The target is an aminoglycoside phosphotransferase domain-containing protein from Streptomyces.

Target sequence: MEAATRSDTDAPAAAIMATHGPLLAEEPRVLTHYDFWSGNVLWQDDQLTGIVDWSGASLAPRGFDVSWCRLDLVLLHGPFAAEAFLSAYEEASGMPVPSMALWDLFALTNSHRSVETWLPNYHDLGRTDLTTAELRRRHTAWTDDCLASYRERT

Starting minibinder: MKKTFEVTAKGKTRTVEAEYDEETGTIILRVDPDNVTYEVTVANGNLFAHRQNNDTGDSMNFLIPADASLGDPDKPEDLAEFVLEKLA

Predicted starting complex, target first:
């Protein structure tokens, strides 16, 4: 392995992004939060009460926020939560998210080197049982899953 | 066709070699002394950039709003300034 930090799983995802990531730029744009994850969602008694920290918001394709949220949910709760979120999102919007597998790989390649540094955020959300090793394991497993999904569709 | 020029962004002056790849429709920016390569596509009001650090092999991808004029392969200086100011 030439770089000590690049895994067998990440290298194929990075290659896909280098070759096919530009296709994401061609998708229609919607209002996008640019940091949509559990720490920016407010709850009271299991009711959503707000989405905060829109300071970076702009226009981007819908897969940007959806894939980032899915990654957060995988790390926090596991892949079932990411699937439940996508199903609810597509039902509410009335359409499939275009290029979902490619967007998930976008989020994964952008987080690969930094995911361990997110541990304090998840501890602040009450997951004090999580460790950096477990975050890495969940991130790697999700990358494997998303690579398989992308390859099946191509 | 390659074009080499200097860009000052974030208080640092860098040498940029820009090349247009007709086959992929991308503008390639090779940046010294950072030793970083950006492969950039501008479409539909978006800019997609793949940034690779050639010293470490690390890469990152960006998708940000950008004016369509930044995609002009004949004027890579404007793109390079924008990319380095936003992403460097």
């Amino acid at each position: 392995m030439e770089a000590a930090t690049r895994s067998d799983t990440d290298a194929p995802a990075a290659a896909i992004m280098a070759t096919h990531g530009p296709l994401l730029a061609e998708e229609p744009r919607v209002l996008t939060h640019y940091d949509f994850w559990s720490g920016n969602v407010l709850w009271q008694d299991d009711q959503l009460t707000g989405i905060v920290d829109w300071s970076g918001a702009s226009l981007a394709p819908r897969g940007f926020d959806v894939s980032w949220c899915r990654l957060d949910l995988v790390l926090l709760h596991g892949p079932f939560a990411a699937e439940a979120f996508l199903s609810a999102y597509e039902e509410a919007s009335g359409m499939p998210v275009p290029s979902m597998a490619l967007w998930d790989l976008f989020a994964l390649t952008n987080s690969h080197r930094s995911v361990e540094t997110w541990l304090p955020n998840y501890h602040d959300l009450g997951r004090t049982d999580l460790t950096t090793a477990e975050l890495r394991r969940r991130h790697t497993a999700w990358t494997d899953d998303c690579l398989a999904s992308y390859r099946e569709r191509t | 066709m390659k074009k080499t020029f200097e860009v000052t962004a974030k208080g640092k002056t860098r040498t940029v070699e820009a090349e247009y790849d007709e086959e992929t429709g991308t503008i390639i920016l090779r940046v010294d002394p950072d030793n970083v390569t950006y492969e950039v596509t501008v479409a539909n009001g978006n800019l997609f950039a793949h940034r690779q650090n050639n010293d470490t092999g690390d890469s990152m991808n960006f998708l940000i709003p950008a004016d369509a004029s930044l995609g002009d392969p004949d004027k890579p200086e404007d793109l390079a300034e924008f990319v380095l100011e936003k992403l460097a």

All structures and binding outcomes here are computed predictions, not measurements.

## Step 1: Val36 to Leu

With Val36 changed to Leu, the binder is predicted to bind the target as before. Neither side chain keeps up any contact with the target from this spot on strand 4, so the extra carbon seems to have nothing to act on. The starting sequence remains the working design.

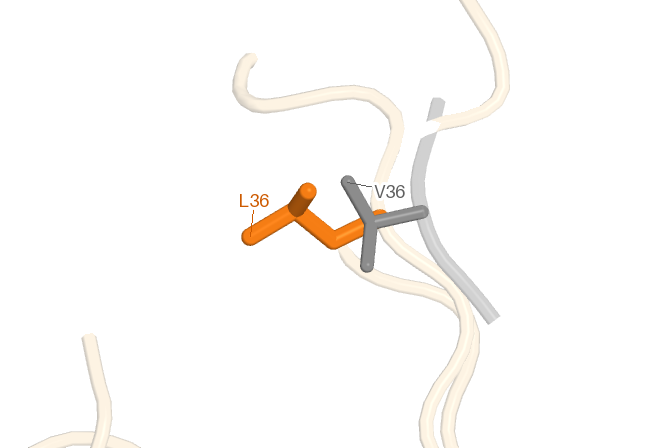
Val36 to Leu, with the old side chain gray and the new one orange; target residues, blue in close-ups, are too distant to appear here. The close-ups each come from a single predicted structure, whose polar contacts are dashed; the text counts only contacts that most of the models share.

## Step 2: Gly57 to Asn

Gly57 to Asn, compared with the working design, is predicted to preserve affinity. The glycine, on strand 6, only grazes target Arg6, and the asparagine finds no lasting partner. Binder Ala43 settles against target Glu26 without evident benefit, and the substitution is not kept.

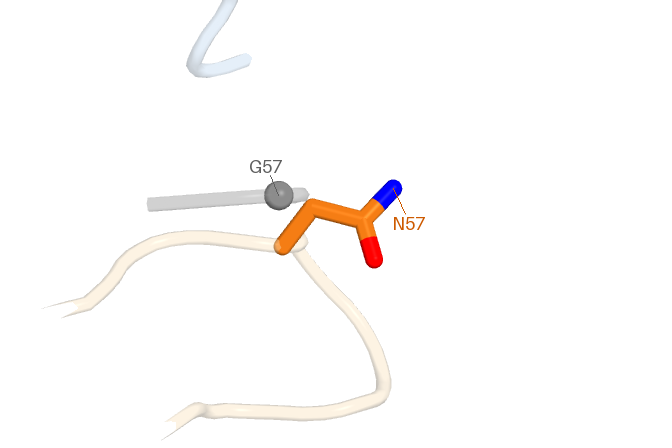
Gly57 to Asn, with no target residue near enough to draw.

## Step 3: Ala43 to Asp

Per the model, Ala43 to Asp probably lowers affinity. The alanine, on strand 4, lightly brushes target Ala25 and Glu26. Aspartate puts a negative charge beside that glutamate, so repulsion is a likely cause. Binder Asn44 also loses its backbone hydrogen bond to target Arg29. Ala43 stays.

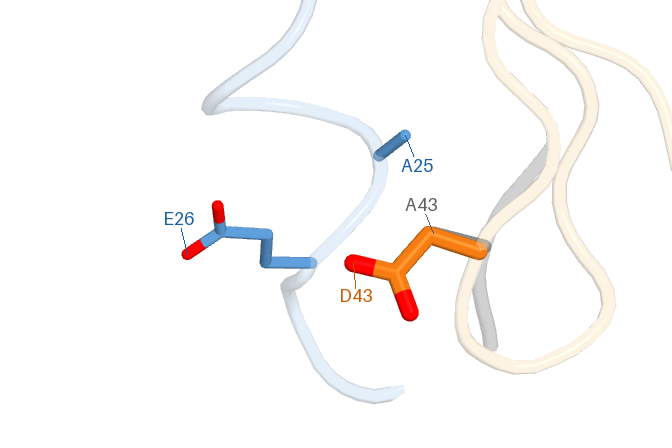
Ala43 to Asp, beside target Ala25 and Glu26.

## Step 4: Phe62 to Gln

As far as predicted binding goes, Phe62 to Gln is detrimental. Both side chains make only glancing contact with target Phe106 from strand 6, so the contacts do not explain the loss. Phe62 is retained.

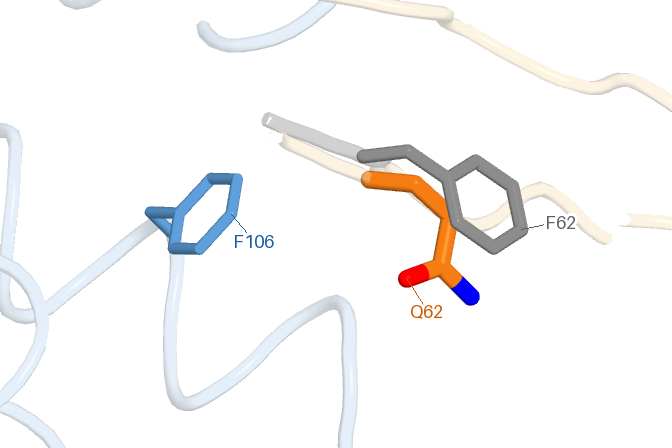
Phe62 to Gln, with target Phe106.

## Step 5: Phe48 to Leu

Introduced into this binder, Phe48 to Leu is a large setback for predicted binding. From strand 5, the ring rests against Gly21, Pro22 and Phe106 in the target's helices. Leucine keeps only Gly21, which suggests it is too small to span the patch. Binder Leu63 also trades target Leu24 for Phe64. The substitution is dropped.

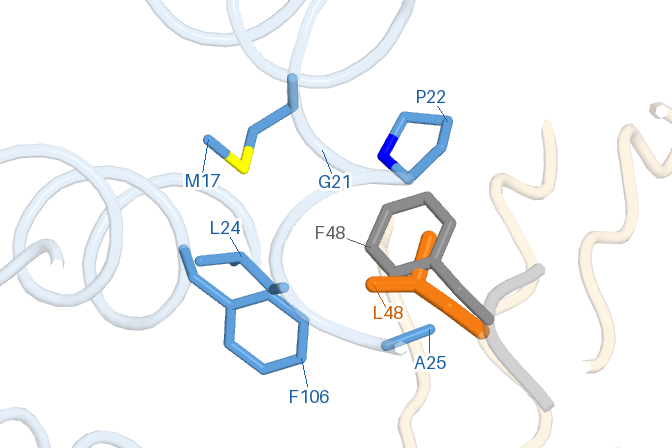
Phe48 to Leu, among target residues including Gly21, Pro22 and Phe106.

## Step 6: Pro65 to Ala

With Pro65 changed to Ala, the binder is expected to bind far less readily. The proline, on strand 6, skims target Arg29, Tyr34, Ser58 and Leu59, and the variant cannot be placed reliably on the target. Such light contacts hardly account for the loss; proline's rigid ring may instead hold the local backbone in shape. Pro65 stays.

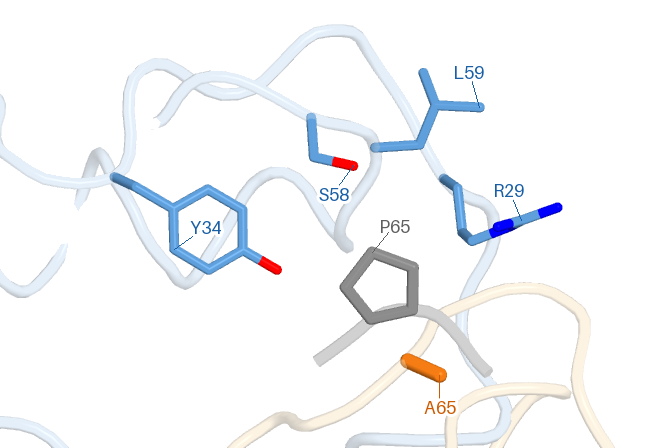
Pro65 to Ala, overlaid on the earlier design's pose, with target Arg29, Tyr34, Ser58 and Leu59.

## Step 7: Asn46 to Tyr

Asn46 to Tyr, compared with the working design, is predicted to reduce affinity. The asparagine, on strand 5, lies against target Ala25 and Arg29 and hydrogen-bonds to the Ala25 backbone. Tyrosine reaches on to target Ala60 and bonds to the Leu59 backbone instead. Its bulk may unsettle its neighbors: binder Asn44 loses its bond to target Glu27, and binder Leu63 leaves target Phe106. It is not kept.

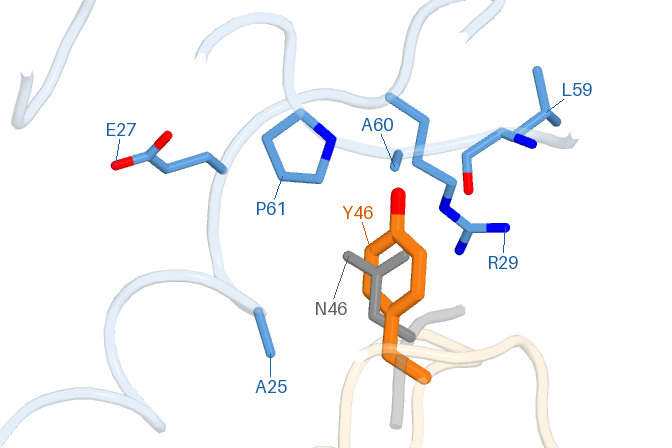
Asn46 to Tyr, near target Ala25, Arg29, Leu59 and Ala60.

## Step 8: Phe48 to Lys

Per the model, Phe48 to Lys lowers affinity sharply. The ring's contacts with target Gly21, Pro22 and Phe106 give way to an uncertain binding arrangement. A flexible, charged side chain is presumably a poor match for this nonpolar surface. Phe48 stays.

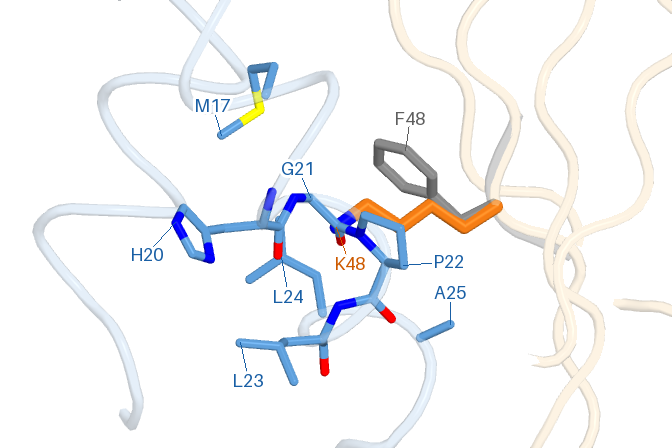
Phe48 to Lys, overlaid on the earlier design's pose, near target Met17, Gly21, Pro22 and Ala25.

## Step 9: Asn46 to Trp

For modelled binding, Asn46 to Trp is detrimental. Tryptophan adds contact with target Leu59 and Ala60 but gives up the hydrogen bond to the Ala25 backbone. Binder Asn44 again loses its bond to target Glu27, and binder Leu63 loses its hold on target Leu24 and Tyr34. As with tyrosine, a large ring seems to disrupt more than it adds, and Asn46 remains.

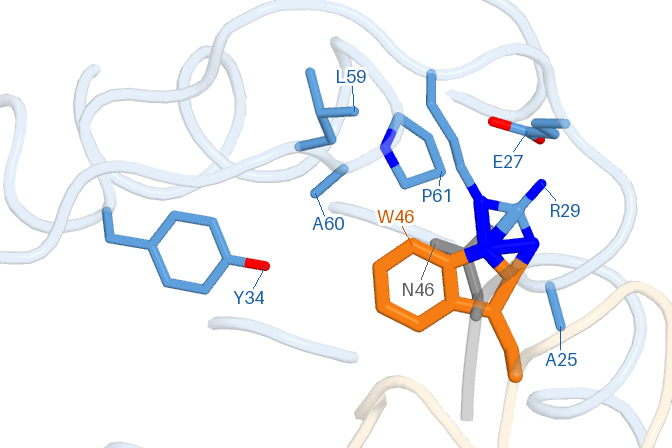
Asn46 to Trp, near target Ala25, Arg29, Leu59 and Ala60.

## Step 10: Ser59 to Phe

Introduced into this binder, Ser59 to Phe is an improvement for predicted binding. The serine, on strand 6, hydrogen-bonds to Arg6 in a target loop, whereas phenylalanine lies against the target's helical Ala14 and Thr109. Covering that surface plausibly outweighs both the polar bond and the contacts that binder Asn44, His50 and Asn61 lose with target Arg29, Ala18 and Met17, respectively. Phe59 joins the working design.

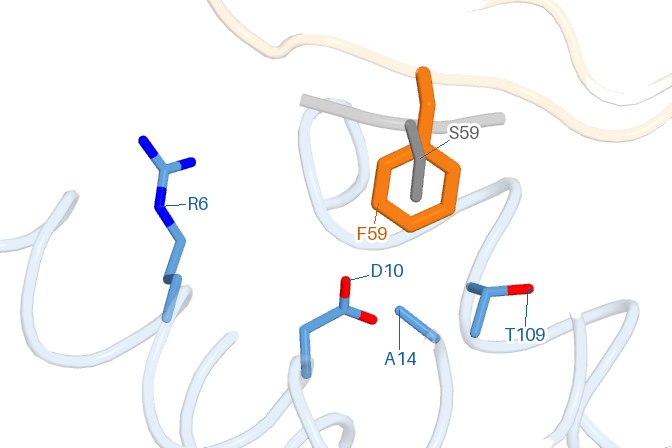
Ser59 to Phe, with target Arg6, Asp10, Ala14 and Thr109.

## Step 11: Phe62 to Trp

With Phe62 changed to Trp, the binder is predicted to bind less readily. Either ring only grazes target Phe106. Elsewhere contacts both come and go, with binder His50 regaining target Ala18 and binder Pro65 leaving target Ser58, so no clear cause emerges. Phe62 stays.

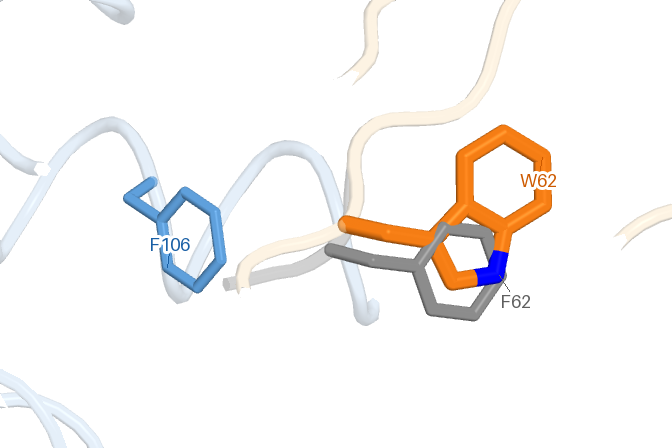
Phe62 to Trp, with target Phe106.

## Step 12: Phe48 to Ile

Phe48 to Ile, compared with the working design, is predicted to reduce affinity greatly. Without the ring against target Gly21, Pro22 and Phe106, the model finds no dependable placement. Isoleucine is hydrophobic, but its branched shape probably cannot stand in for a broad, flat face. It is discarded.

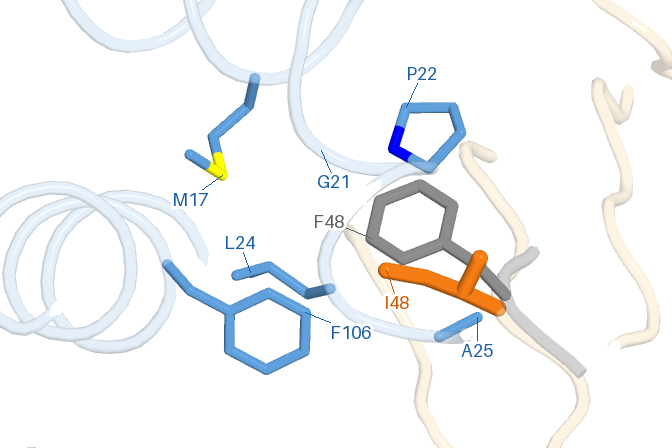
Phe48 to Ile, with target Gly21, Pro22, Phe106 and their neighbors.

## Step 13: Phe59 to Asn

Per the model, Phe59 to Asn probably lowers affinity. Asparagine restores the hydrogen bond to target Arg6 that serine made, and abandons target Ala14 and Thr109. This supports the inference that packing is worth more here than that bond. Phe59 is retained.

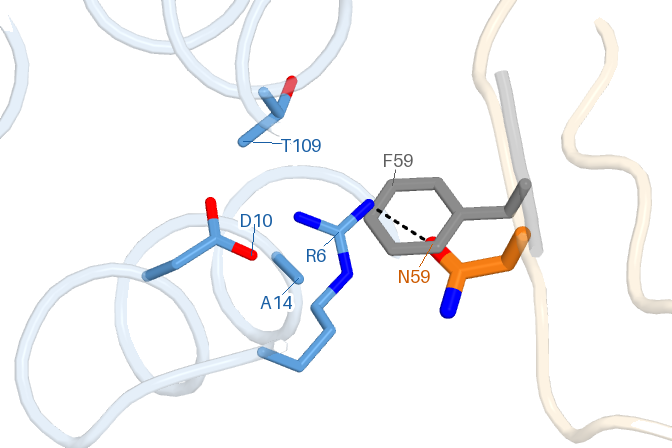
Phe59 to Asn, with target Arg6, Asp10, Ala14 and Thr109.

## Step 14: Phe48 to Leu

Phe48 to Leu, now alongside Phe59, is strongly detrimental to predicted binding. Leucine touches target Gly21 and Ala25 but again misses Pro22 and Phe106, and binder Asn46 shifts from target Ala25 to the Leu59 backbone. The ring at position 59 evidently does not compensate, and Phe48 stays.

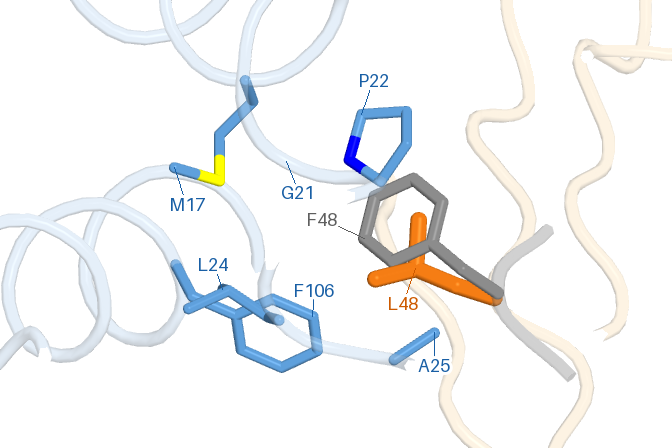
Phe48 to Leu, near target Gly21, Pro22, Ala25 and Phe106.

## Step 15: Asn61 to Asp

Introduced into the working design, Asn61 to Asp is an improvement for computed binding. On strand 6, both residues contact target Phe106 and form a backbone hydrogen bond to Asn110. Aspartate also fits against target Met17 and Thr109 and hydrogen-bonds to the latter, perhaps because a carboxylate is a good acceptor for the threonine hydroxyl. Binder Phe48 now reaches target Met17 too, although binder residues 44 to 46 shed some hydrogen bonding. Asp61 is carried forward.

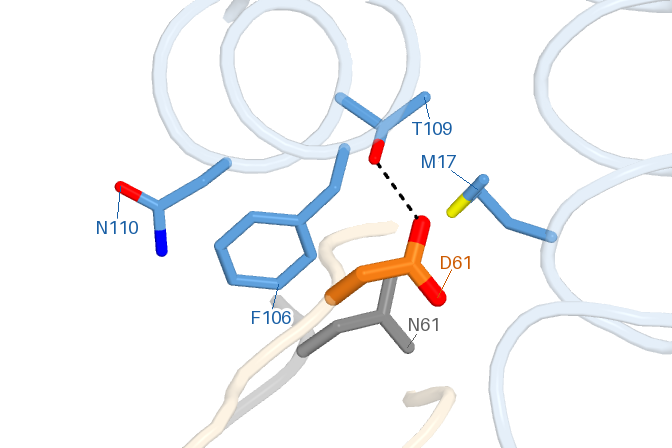
Asn61 to Asp, with target Met17, Phe106, Thr109 and Asn110.

## Step 16: Arg14 to Tyr

With Arg14 changed to Tyr, the binder is expected to bind about as before. Neither residue engages the target steadily from strand 2. Binder Asn46 switches its hydrogen bond from the backbone of target Ala25 to that of Leu59, with no apparent net effect. Arg14 stays.

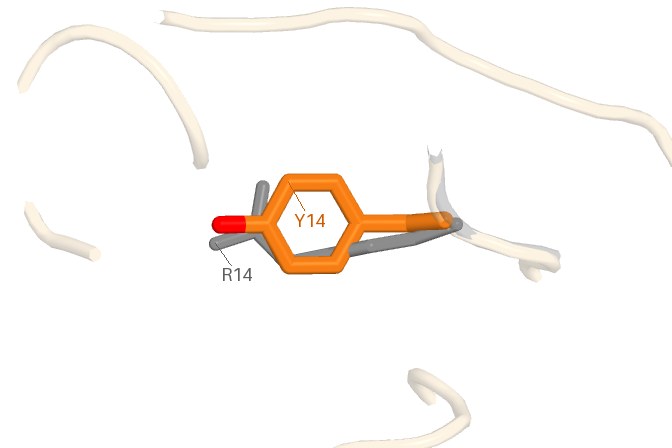
Arg14 to Tyr, with no target residue close enough to show.

## Step 17: Phe48 to Met

Phe48 to Met, compared with the working design, is predicted to reduce affinity severely. The ring here spans target Met17, Gly21, Pro22 and Phe106, while the variant has no trustworthy bound position. Methionine is nonpolar and fairly long, so what it lacks is probably the ring's flatness and rigidity. It is not kept.

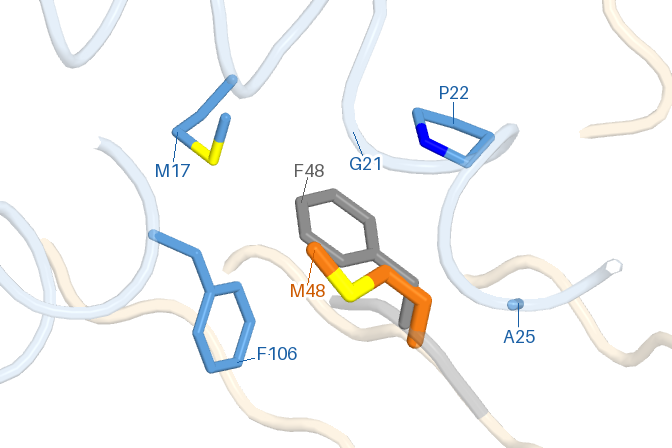
Phe48 to Met, with target Met17, Gly21, Pro22, Ala25 and Phe106.

## Step 18: Asn53 to Asp

Per the model, Asn53 to Asp probably does not alter affinity. This strand 5 position has no persistent target contact before or after, so the new charge appears to matter little. The working design is unchanged.

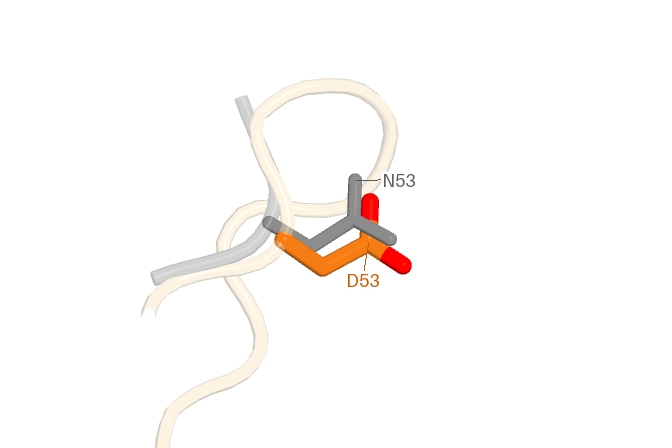
Asn53 to Asp, with no target residue within drawing range.

## The final design

The best design carries Ser59 to Phe and Asn61 to Asp. It is predicted to bind better than the start, and its interface is modelled with confidence.

Final sequence: MKKTFEVTAKGKTRTVEAEYDEETGTIILRVDPDNVTYEVTVANGNLFAHRQNNDTGDFMDFLIPADASLGDPDKPEDLAEFVLEKLA

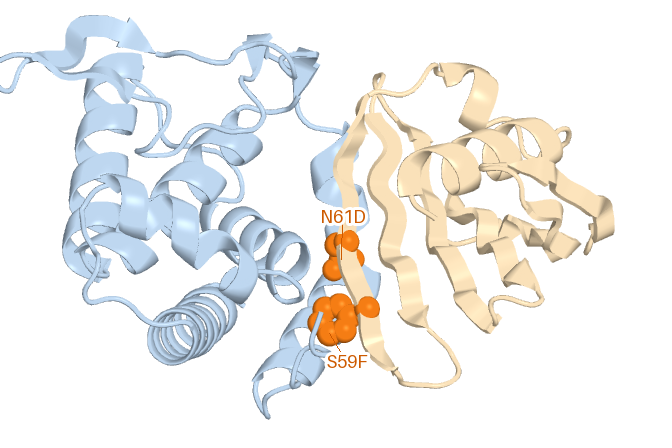
The final complex, with the target pale blue, the binder pale orange and the side chains that differ from the start as orange spheres.

## What this target wants

The predictions favor a binder that lays strands 5 and 6 against the target's helices. Binder position 48 calls for phenylalanine over target Met17, Gly21, Pro22 and Phe106; Leu, Ile, Met and Lys all fare far worse. At binder position 59, a ring against target Ala14 and Thr109 is preferred to a small polar residue bonded to Arg6. Position 61 favors aspartate, bonded to target Thr109, and position 46 favors compact asparagine, bonded to the target's backbone.

Binder Pro65 and Phe62 are worth keeping despite their light contacts. The modelled interface also includes binder Asn44 along the target's Glu27 to Arg29 loop, binder Asp58 in a salt bridge with target Arg113, and binder Leu63 among target Leu24, Phe64, Trp103 and Phe106, though no substitution tests these.

The predictions argue against losing the ring at binder position 48, placing bulky aromatics at 46, or putting a negative charge at 43 beside target Glu26. The substitutions tried at binder positions 14, 36, 53 and 57, which have little or no target contact, bring no predicted gain.